The binder in this post covers a mixed surface on uroporphyrin-III C-methyltransferase from Alphaproteobacteria. A loop and a strand near the start of the target's chain offer nonpolar side chains, while neighbouring loops and a helix add charges and exposed backbone. The binder is a helical miniprotein of 63 residues that meets this surface with its second and third helices. All structures and effects on binding here are computed predictions, not measurements.

Target sequence: MARFPLIVARVYDPPESMVGAHLLVDRLWPRGISKARLRPDDWPKEVTPSTALRQWLHADPGRWPEFRERYEAELAANPAAVERCLDWCRKGPVTLLTAAHDRDHNHAVVLRDWLDARL

Starting binder: QEEYEKLTEEELKSMTEMEKKILREVYRAMRFLKENYPDDPDAIRLRNEIWRSFKKWFRSQRQ

Predicted complex (target, then binder):
Amino acid sequence: MARFPLIVARVYDPPESMVGAHLLVDRLWPRGISKARLRPDDWPKEVTPSTALRQWLHADPGRWPEFRERYEAELAANPAAVERCLDWCRKGPVTLLTAAHDRDHNHAVVLRDWLDARL
Amino acid sequence: QEEYEKLTEEELKSMTEMEKKILREVYRAMRFLKENYPDDPDAIRLRNEIWRSFKKWFRSQRQ
Repeated sequence: MARFPLIVARVYDPPESMVGAHLLVDRLWPRGISKARLRPDDWPKEVTPSTALRQWLHADPGRWPEFRERYEAELAANPAAVERCLDWCRKGPVTLLTAAHDRDHNHAVVLRDWLDARL
Repeated sequence: QEEYEKLTEEELKSMTEMEKKILREVYRAMRFLKENYPDDPDAIRLRNEIWRSFKKWFRSQRQ
């Protein structure tokens, strides 16, 4: 059960619509947005899917159910990175930011659900 | 109308100062999207996600 609101948004959404602490949860910096413009409160790269896993899904989006399982396994294997995100969630609302185009089938949604289950 | 659900009178009366602070931030974000992107399907979806996330948290405090 979430301790505060936990929201997934895209890095391209208006900055005025972002609530709470902004965590960039992509391994790579998003195209077309300067660091001065985005100014995330944290960039926990270690919590993001491995490069191999991200590329594997990109090659075939139909792999989403298996991607979810594989990413959950990576999260389970990296409790320190998960804890970094949980620390933010315990202090107030959090918006997880991703450049992913599919708002329903992306790693930030998996991460949100993972964090929700541990709060 | 279908873009939101209102809080009940009991819920509004019971809000803590922290809950009010968070609600003000939520309303600011939702108002911005409604005023500047009223017909953009992505903005409508984001407004609904913000509200749903707030309600989930807010109501969980009372269970």

Each round edits the baseline, meaning the best design so far. Round 1 tries I22L in the binder's second helix, where the isoleucine rests against the target's F4, P5 and P93. By the model's reckoning, the variant binds more weakly than the baseline. It cannot be placed reliably on the target, but since both residues are nonpolar and equal in size, shape probably matters here.

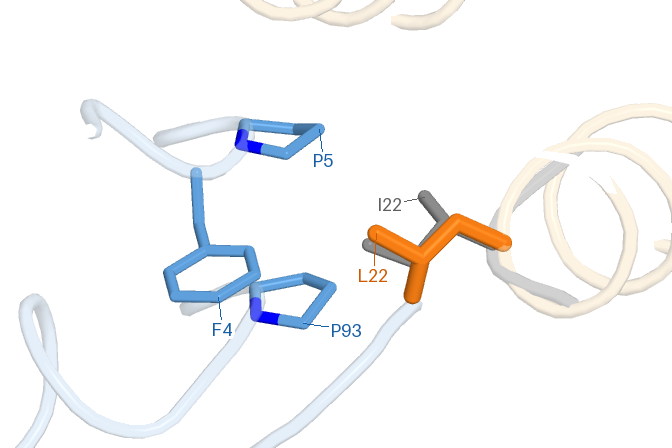
I22L near target F4, P5 and P93, with the old side chain in gray, the new one in orange and the target's residues in blue. Throughout, dashed lines are the polar contacts of just the one model drawn; the discussion ignores those that don't recur across predictions.

Round 2 pairs M18V with E25R. The binder's M18 touches target F4, while its E25 lies against target V19 and hydrogen bonds to the backbone of G20. Predicted affinity goes down, and the variant's position is uncertain. Valine has less reach than methionine, and arginine cannot accept a hydrogen bond as glutamate does, so either edit could be responsible.

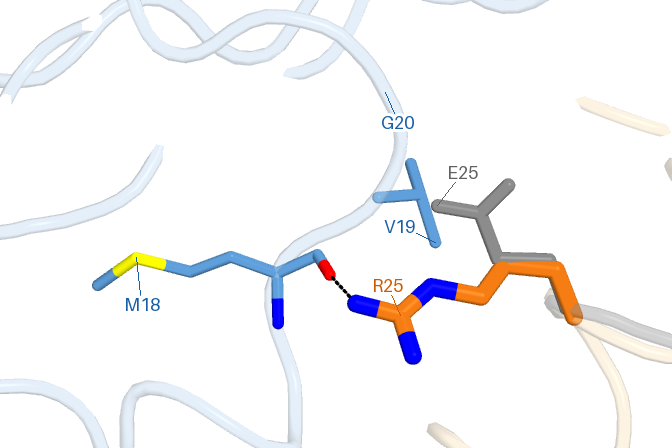
E25R beside the target's M18, V19 and G20.

Round 3 makes E49L in the third helix, replacing a glutamate that forms a salt bridge with target R112. Binding probably deteriorates sharply. No dependable picture of the complex emerges, but leucine would presumably leave that arginine without its partner charge.

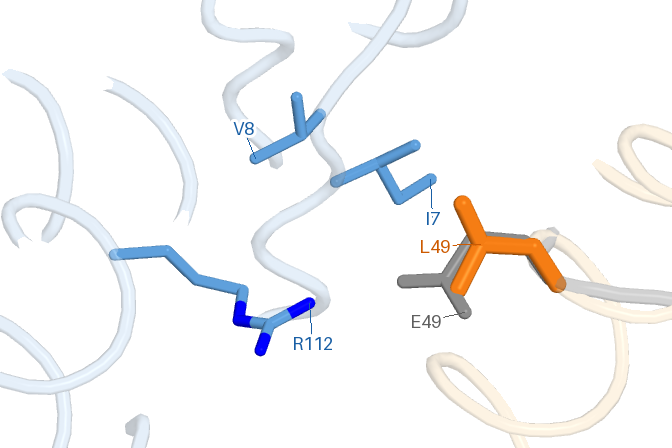
E49L with target I7, V8 and R112.

Round 4 combines E25Q, at the contact with target V19 and G20, and L46D, where the leucine leans on target D13. The modelled interface is much worse than the baseline's, with no trustworthy placement. Aspartate may repel D13, and glutamine may hold the target's backbone less well. The two effects cannot be separated.

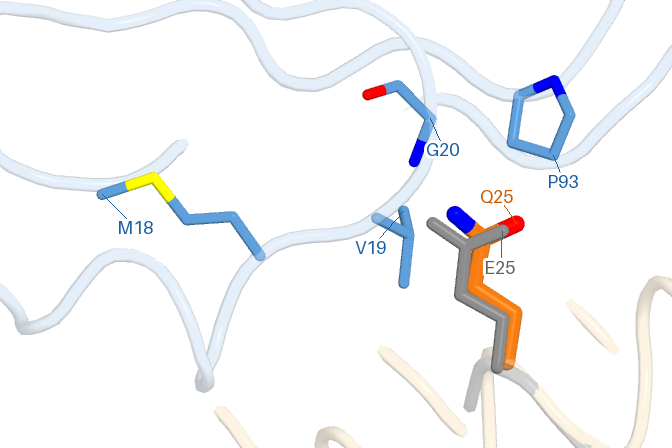
E25Q among the target's M18, V19, G20 and P93.

Round 5 brings R45E and S53A. The binder's R45 lies along target R103 and forms a salt bridge with D104, while its S53 hydrogen bonds to the backbone of target L6. Together, the edits are expected to worsen binding greatly, and the new contacts are unclear. A negative charge facing D104 is a plausible cause, though this round alone cannot divide the blame.

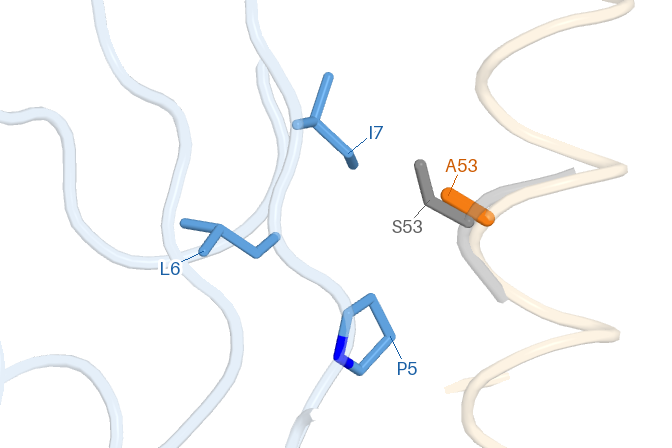
S53A by target P5, L6 and I7, with the variant laid onto the earlier design's pose.

Round 6, still working from the starting design, tries F32Y and L46R. The phenylalanine covers target P14 and E16, and the leucine touches target D13. The model makes this variant a stronger binder, and it becomes the baseline. Y32 keeps the same partners. R46 forms a salt bridge with D13 and hydrogen bonds to both the side chain and backbone of target S17, which may outweigh its closeness to the target's positive R103. Elsewhere, binder S53 gains contact with target I7, while binder M18 and L33 lose target F4 and P14 respectively. The arginine's network is an attractive explanation, but the tyrosine may contribute too.

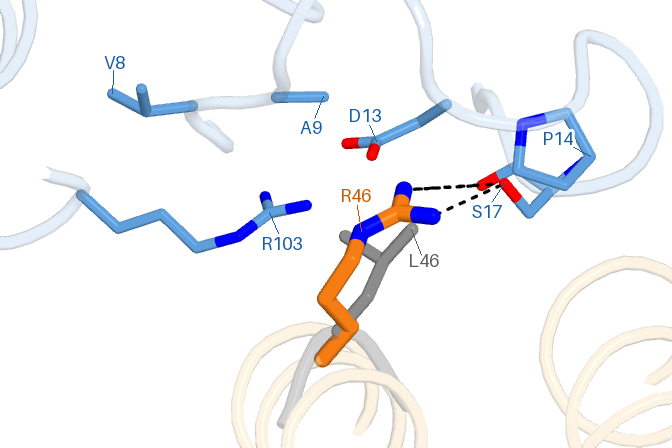
L46R surrounded by target V8, A9, D13, P14, S17 and R103.

Round 7 makes I22T, where the isoleucine now contacts target F4 and P93. Predicted affinity falls. Threonine touches only target P5, and although binder M18 regains F4 and binder F54 settles against P5, these do not appear to compensate. A smaller, more polar residue probably covers this greasy patch less well.

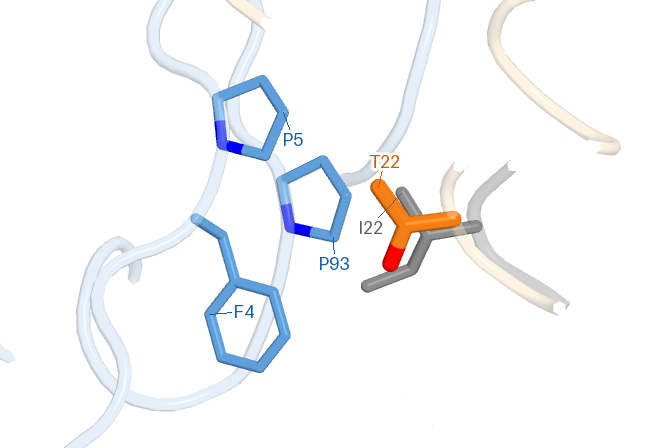
I22T against the target's F4, P5 and P93.

Round 8 tries R46A, at the arginine linked to target D13 and S17. Binding probably suffers badly, and the binder's position becomes uncertain. Alanine can supply neither the salt bridge nor the side-chain hydrogen bonds. Because binder Y32 is still present, this suggests that the baseline depends heavily on the arginine itself.

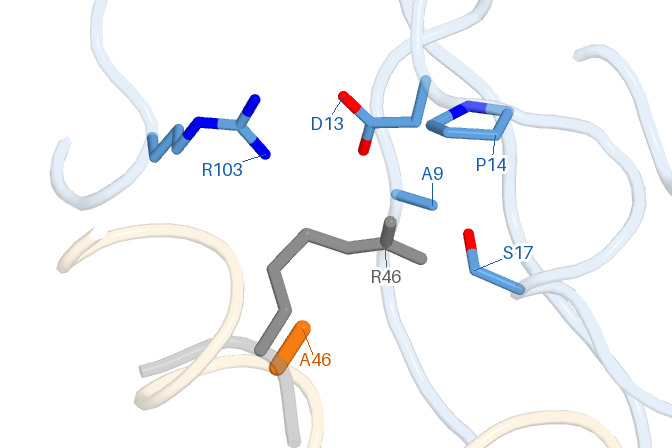
R46A with target A9, D13, P14, S17 and R103.

Round 9 makes F54L in the third helix, where the ring only grazes target P5. The interface is likely worse than the baseline's. Leucine grazes P5 too, and binder S53 loses its contact with target I7. These small shifts do not clearly explain the result.

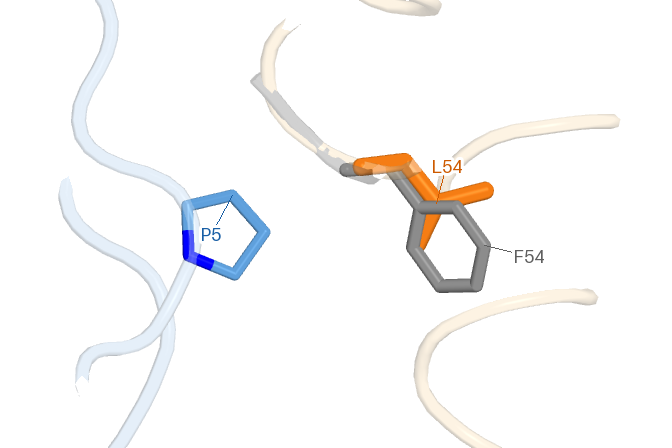
F54L next to the target's P5.

Round 10 tests E25Y, replacing the glutamate that meets target V19 and the backbone of G20. This edit is predicted to weaken binding severely, leaving no reliable arrangement to inspect. A bulky ring probably cannot reproduce the glutamate's fit against the loop. With no accompanying edit, the loss can be assigned to this position.

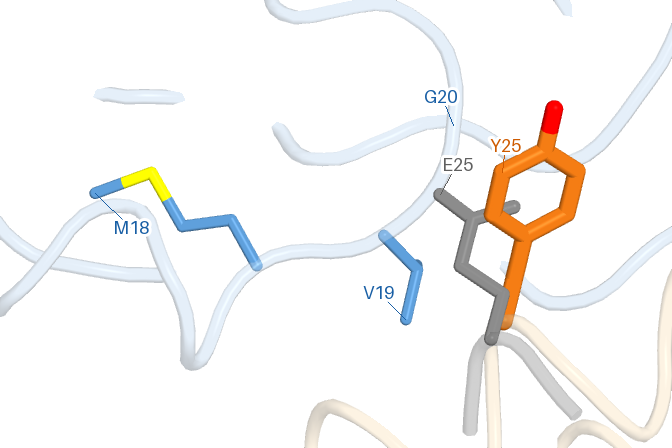
E25Y alongside target M18, V19 and G20.

Round 11 joins R28E and Y32V in the second helix. In the starting design, the arginine hydrogen bonds to the backbone of target E16 and M18, and in the baseline the tyrosine covers target P14 and E16. By the model's reckoning, this is a far weaker binder, with no settled position. The new glutamate may repel E16, and valine may be too short to cover the proline. Either or both could matter.

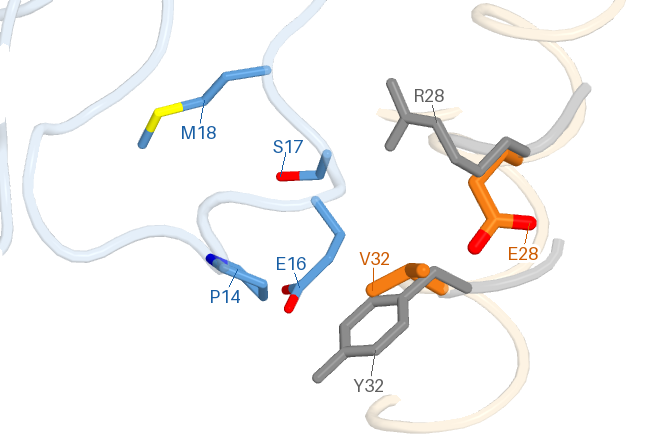
Y32V and R28E near the target's P14, E16, S17 and M18.

Round 12 makes S53A alone. The serine hydrogen bonds to the backbone of target L6 and touches I7. Predicted affinity goes up, and the edit joins the baseline. Alanine nestles against target P5 and I7, and binder L33 recovers target P14. Nonpolar contact seems to be worth more here than the hydrogen bond. This also casts suspicion on R45E in round 5, although the baseline has changed since then.

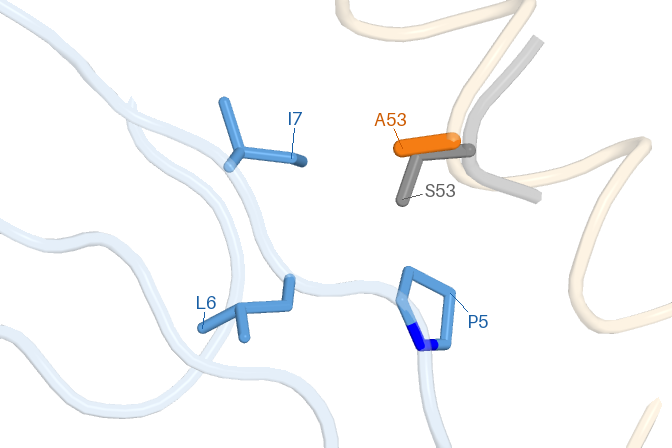
S53A beside target P5, L6 and I7.

Round 13 tries K56E. The lysine forms a salt bridge with target D116 and lies against target R3, despite their shared positive charge. Binding probably deteriorates a great deal. Glutamate finds no lasting contact with the target, even with R3, so pairing with D116 appears to matter more than relieving the repulsion.

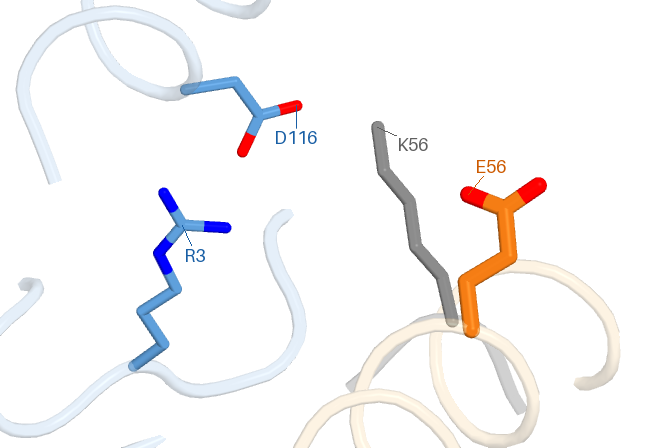
K56E with the target's R3 and D116.

Round 14 makes W57Y, late in the third helix. The tryptophan spans target R3, F4 and P5 and hydrogen bonds to the backbone of R3. The modelled interface is better than the baseline's, so the edit is carried forward. Tyrosine touches the same residues without that hydrogen bond. Its smaller ring may sit more comfortably, though the contacts alone do not explain the gain.

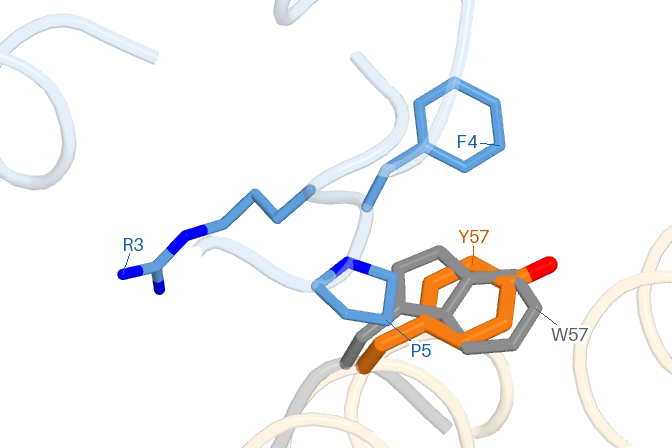
W57Y against target R3, F4 and P5.

Round 15 tests M15F, in a binder loop that makes no sustained contact with the target. The edit is expected to worsen binding. Phenylalanine does not engage the target either, and binder L33 loses target P14. Any effect is presumably indirect, and its cause is unclear.

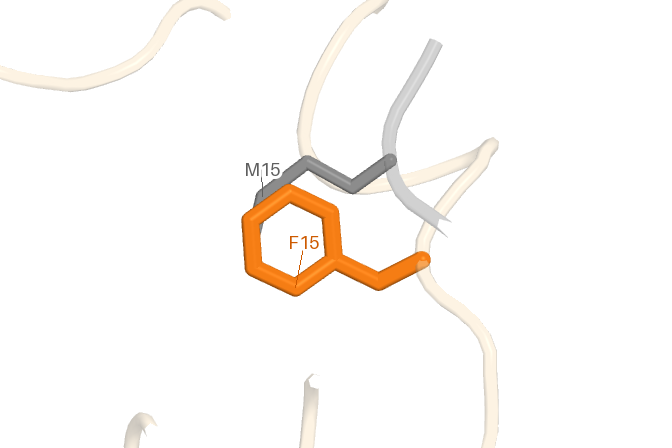
M15F, with no target residue close enough to be drawn.

Round 16 tries A53L, where the alanine touches target P5 and I7. The model finds the variant about as good a binder as the baseline, which stays in place. Leucine keeps only I7, while binder I22, E25 and L33 lose their packing against target P5, V19 and P14 respectively. The extra bulk seems to be accommodated without any net benefit.

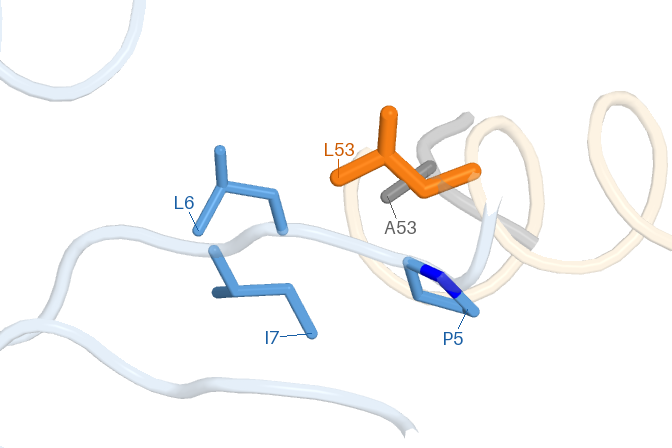
A53L by the target's P5, L6 and I7.

Round 17 makes A53V at that same contact with target P5 and I7. Predicted affinity stays about the same, and the baseline keeps alanine. Valine holds both partners, though binder L33 and R45 no longer rest on target P14 and R103 respectively. Nonpolar character appears to count for more than exact size here.

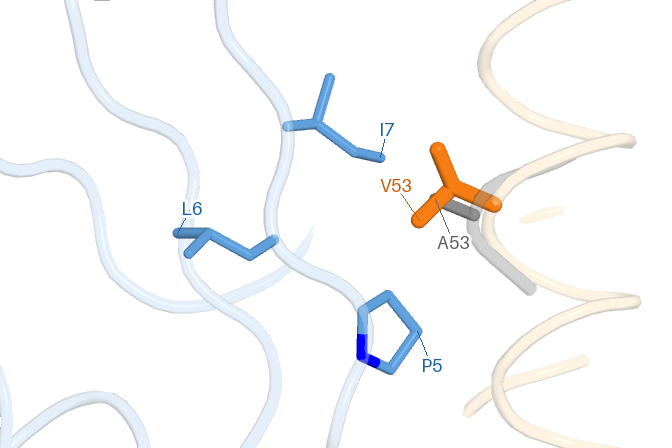
A53V near target P5, L6 and I7.

The best design overall is the one from round 14, carrying F32Y, L46R, S53A and W57Y. It is predicted to bind far better than the starting design, and its interface is modelled with confidence.

Final binder: QEEYEKLTEEELKSMTEMEKKILREVYRAMRYLKENYPDDPDAIRRRNEIWRAFKKYFRSQRQ

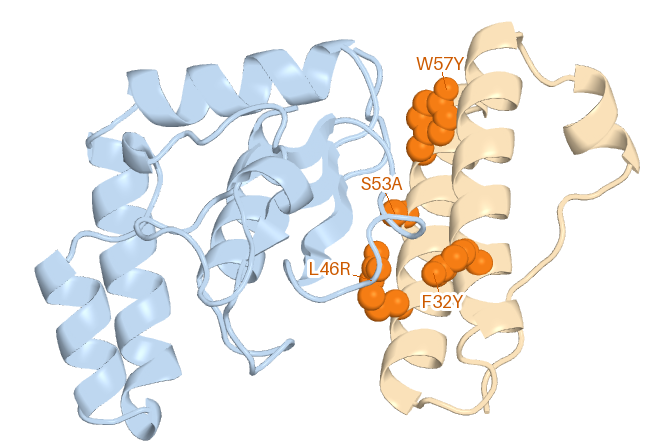
The whole final complex, with the target in pale blue, the binder in pale orange and the side chains that differ from the start as orange spheres.

The predictions favor a binder that covers the target's nonpolar patch at F4, P5, I7 and P93 with well-fitted side chains. Binder M18, I22, I50, A53 and Y57 do that job. Position 22 prefers isoleucine to leucine or threonine, and position 57 prefers tyrosine to tryptophan. Position 53 does best with a nonpolar residue, with alanine, valine and leucine about equal. On the neighbouring target loop, binder Y32, L33 and Y37 gather around P14, and in the final model Y32 also hydrogen bonds to target E16.

Around that packing, the predictions favor matched polar partners: binder R46 for target D13 and S17, binder E49 for target R112, binder K56 for target D116, and binder E25 for the backbone of target G20. A single replacement at each of these positions causes a large predicted loss. Binder D42 and R45 add salt bridges to target R103 and D104, though neither is tested alone. The changes to avoid are removing or reversing those charges and swapping peripheral residues casually, since even edits at binder M15 and F54 lower predicted affinity.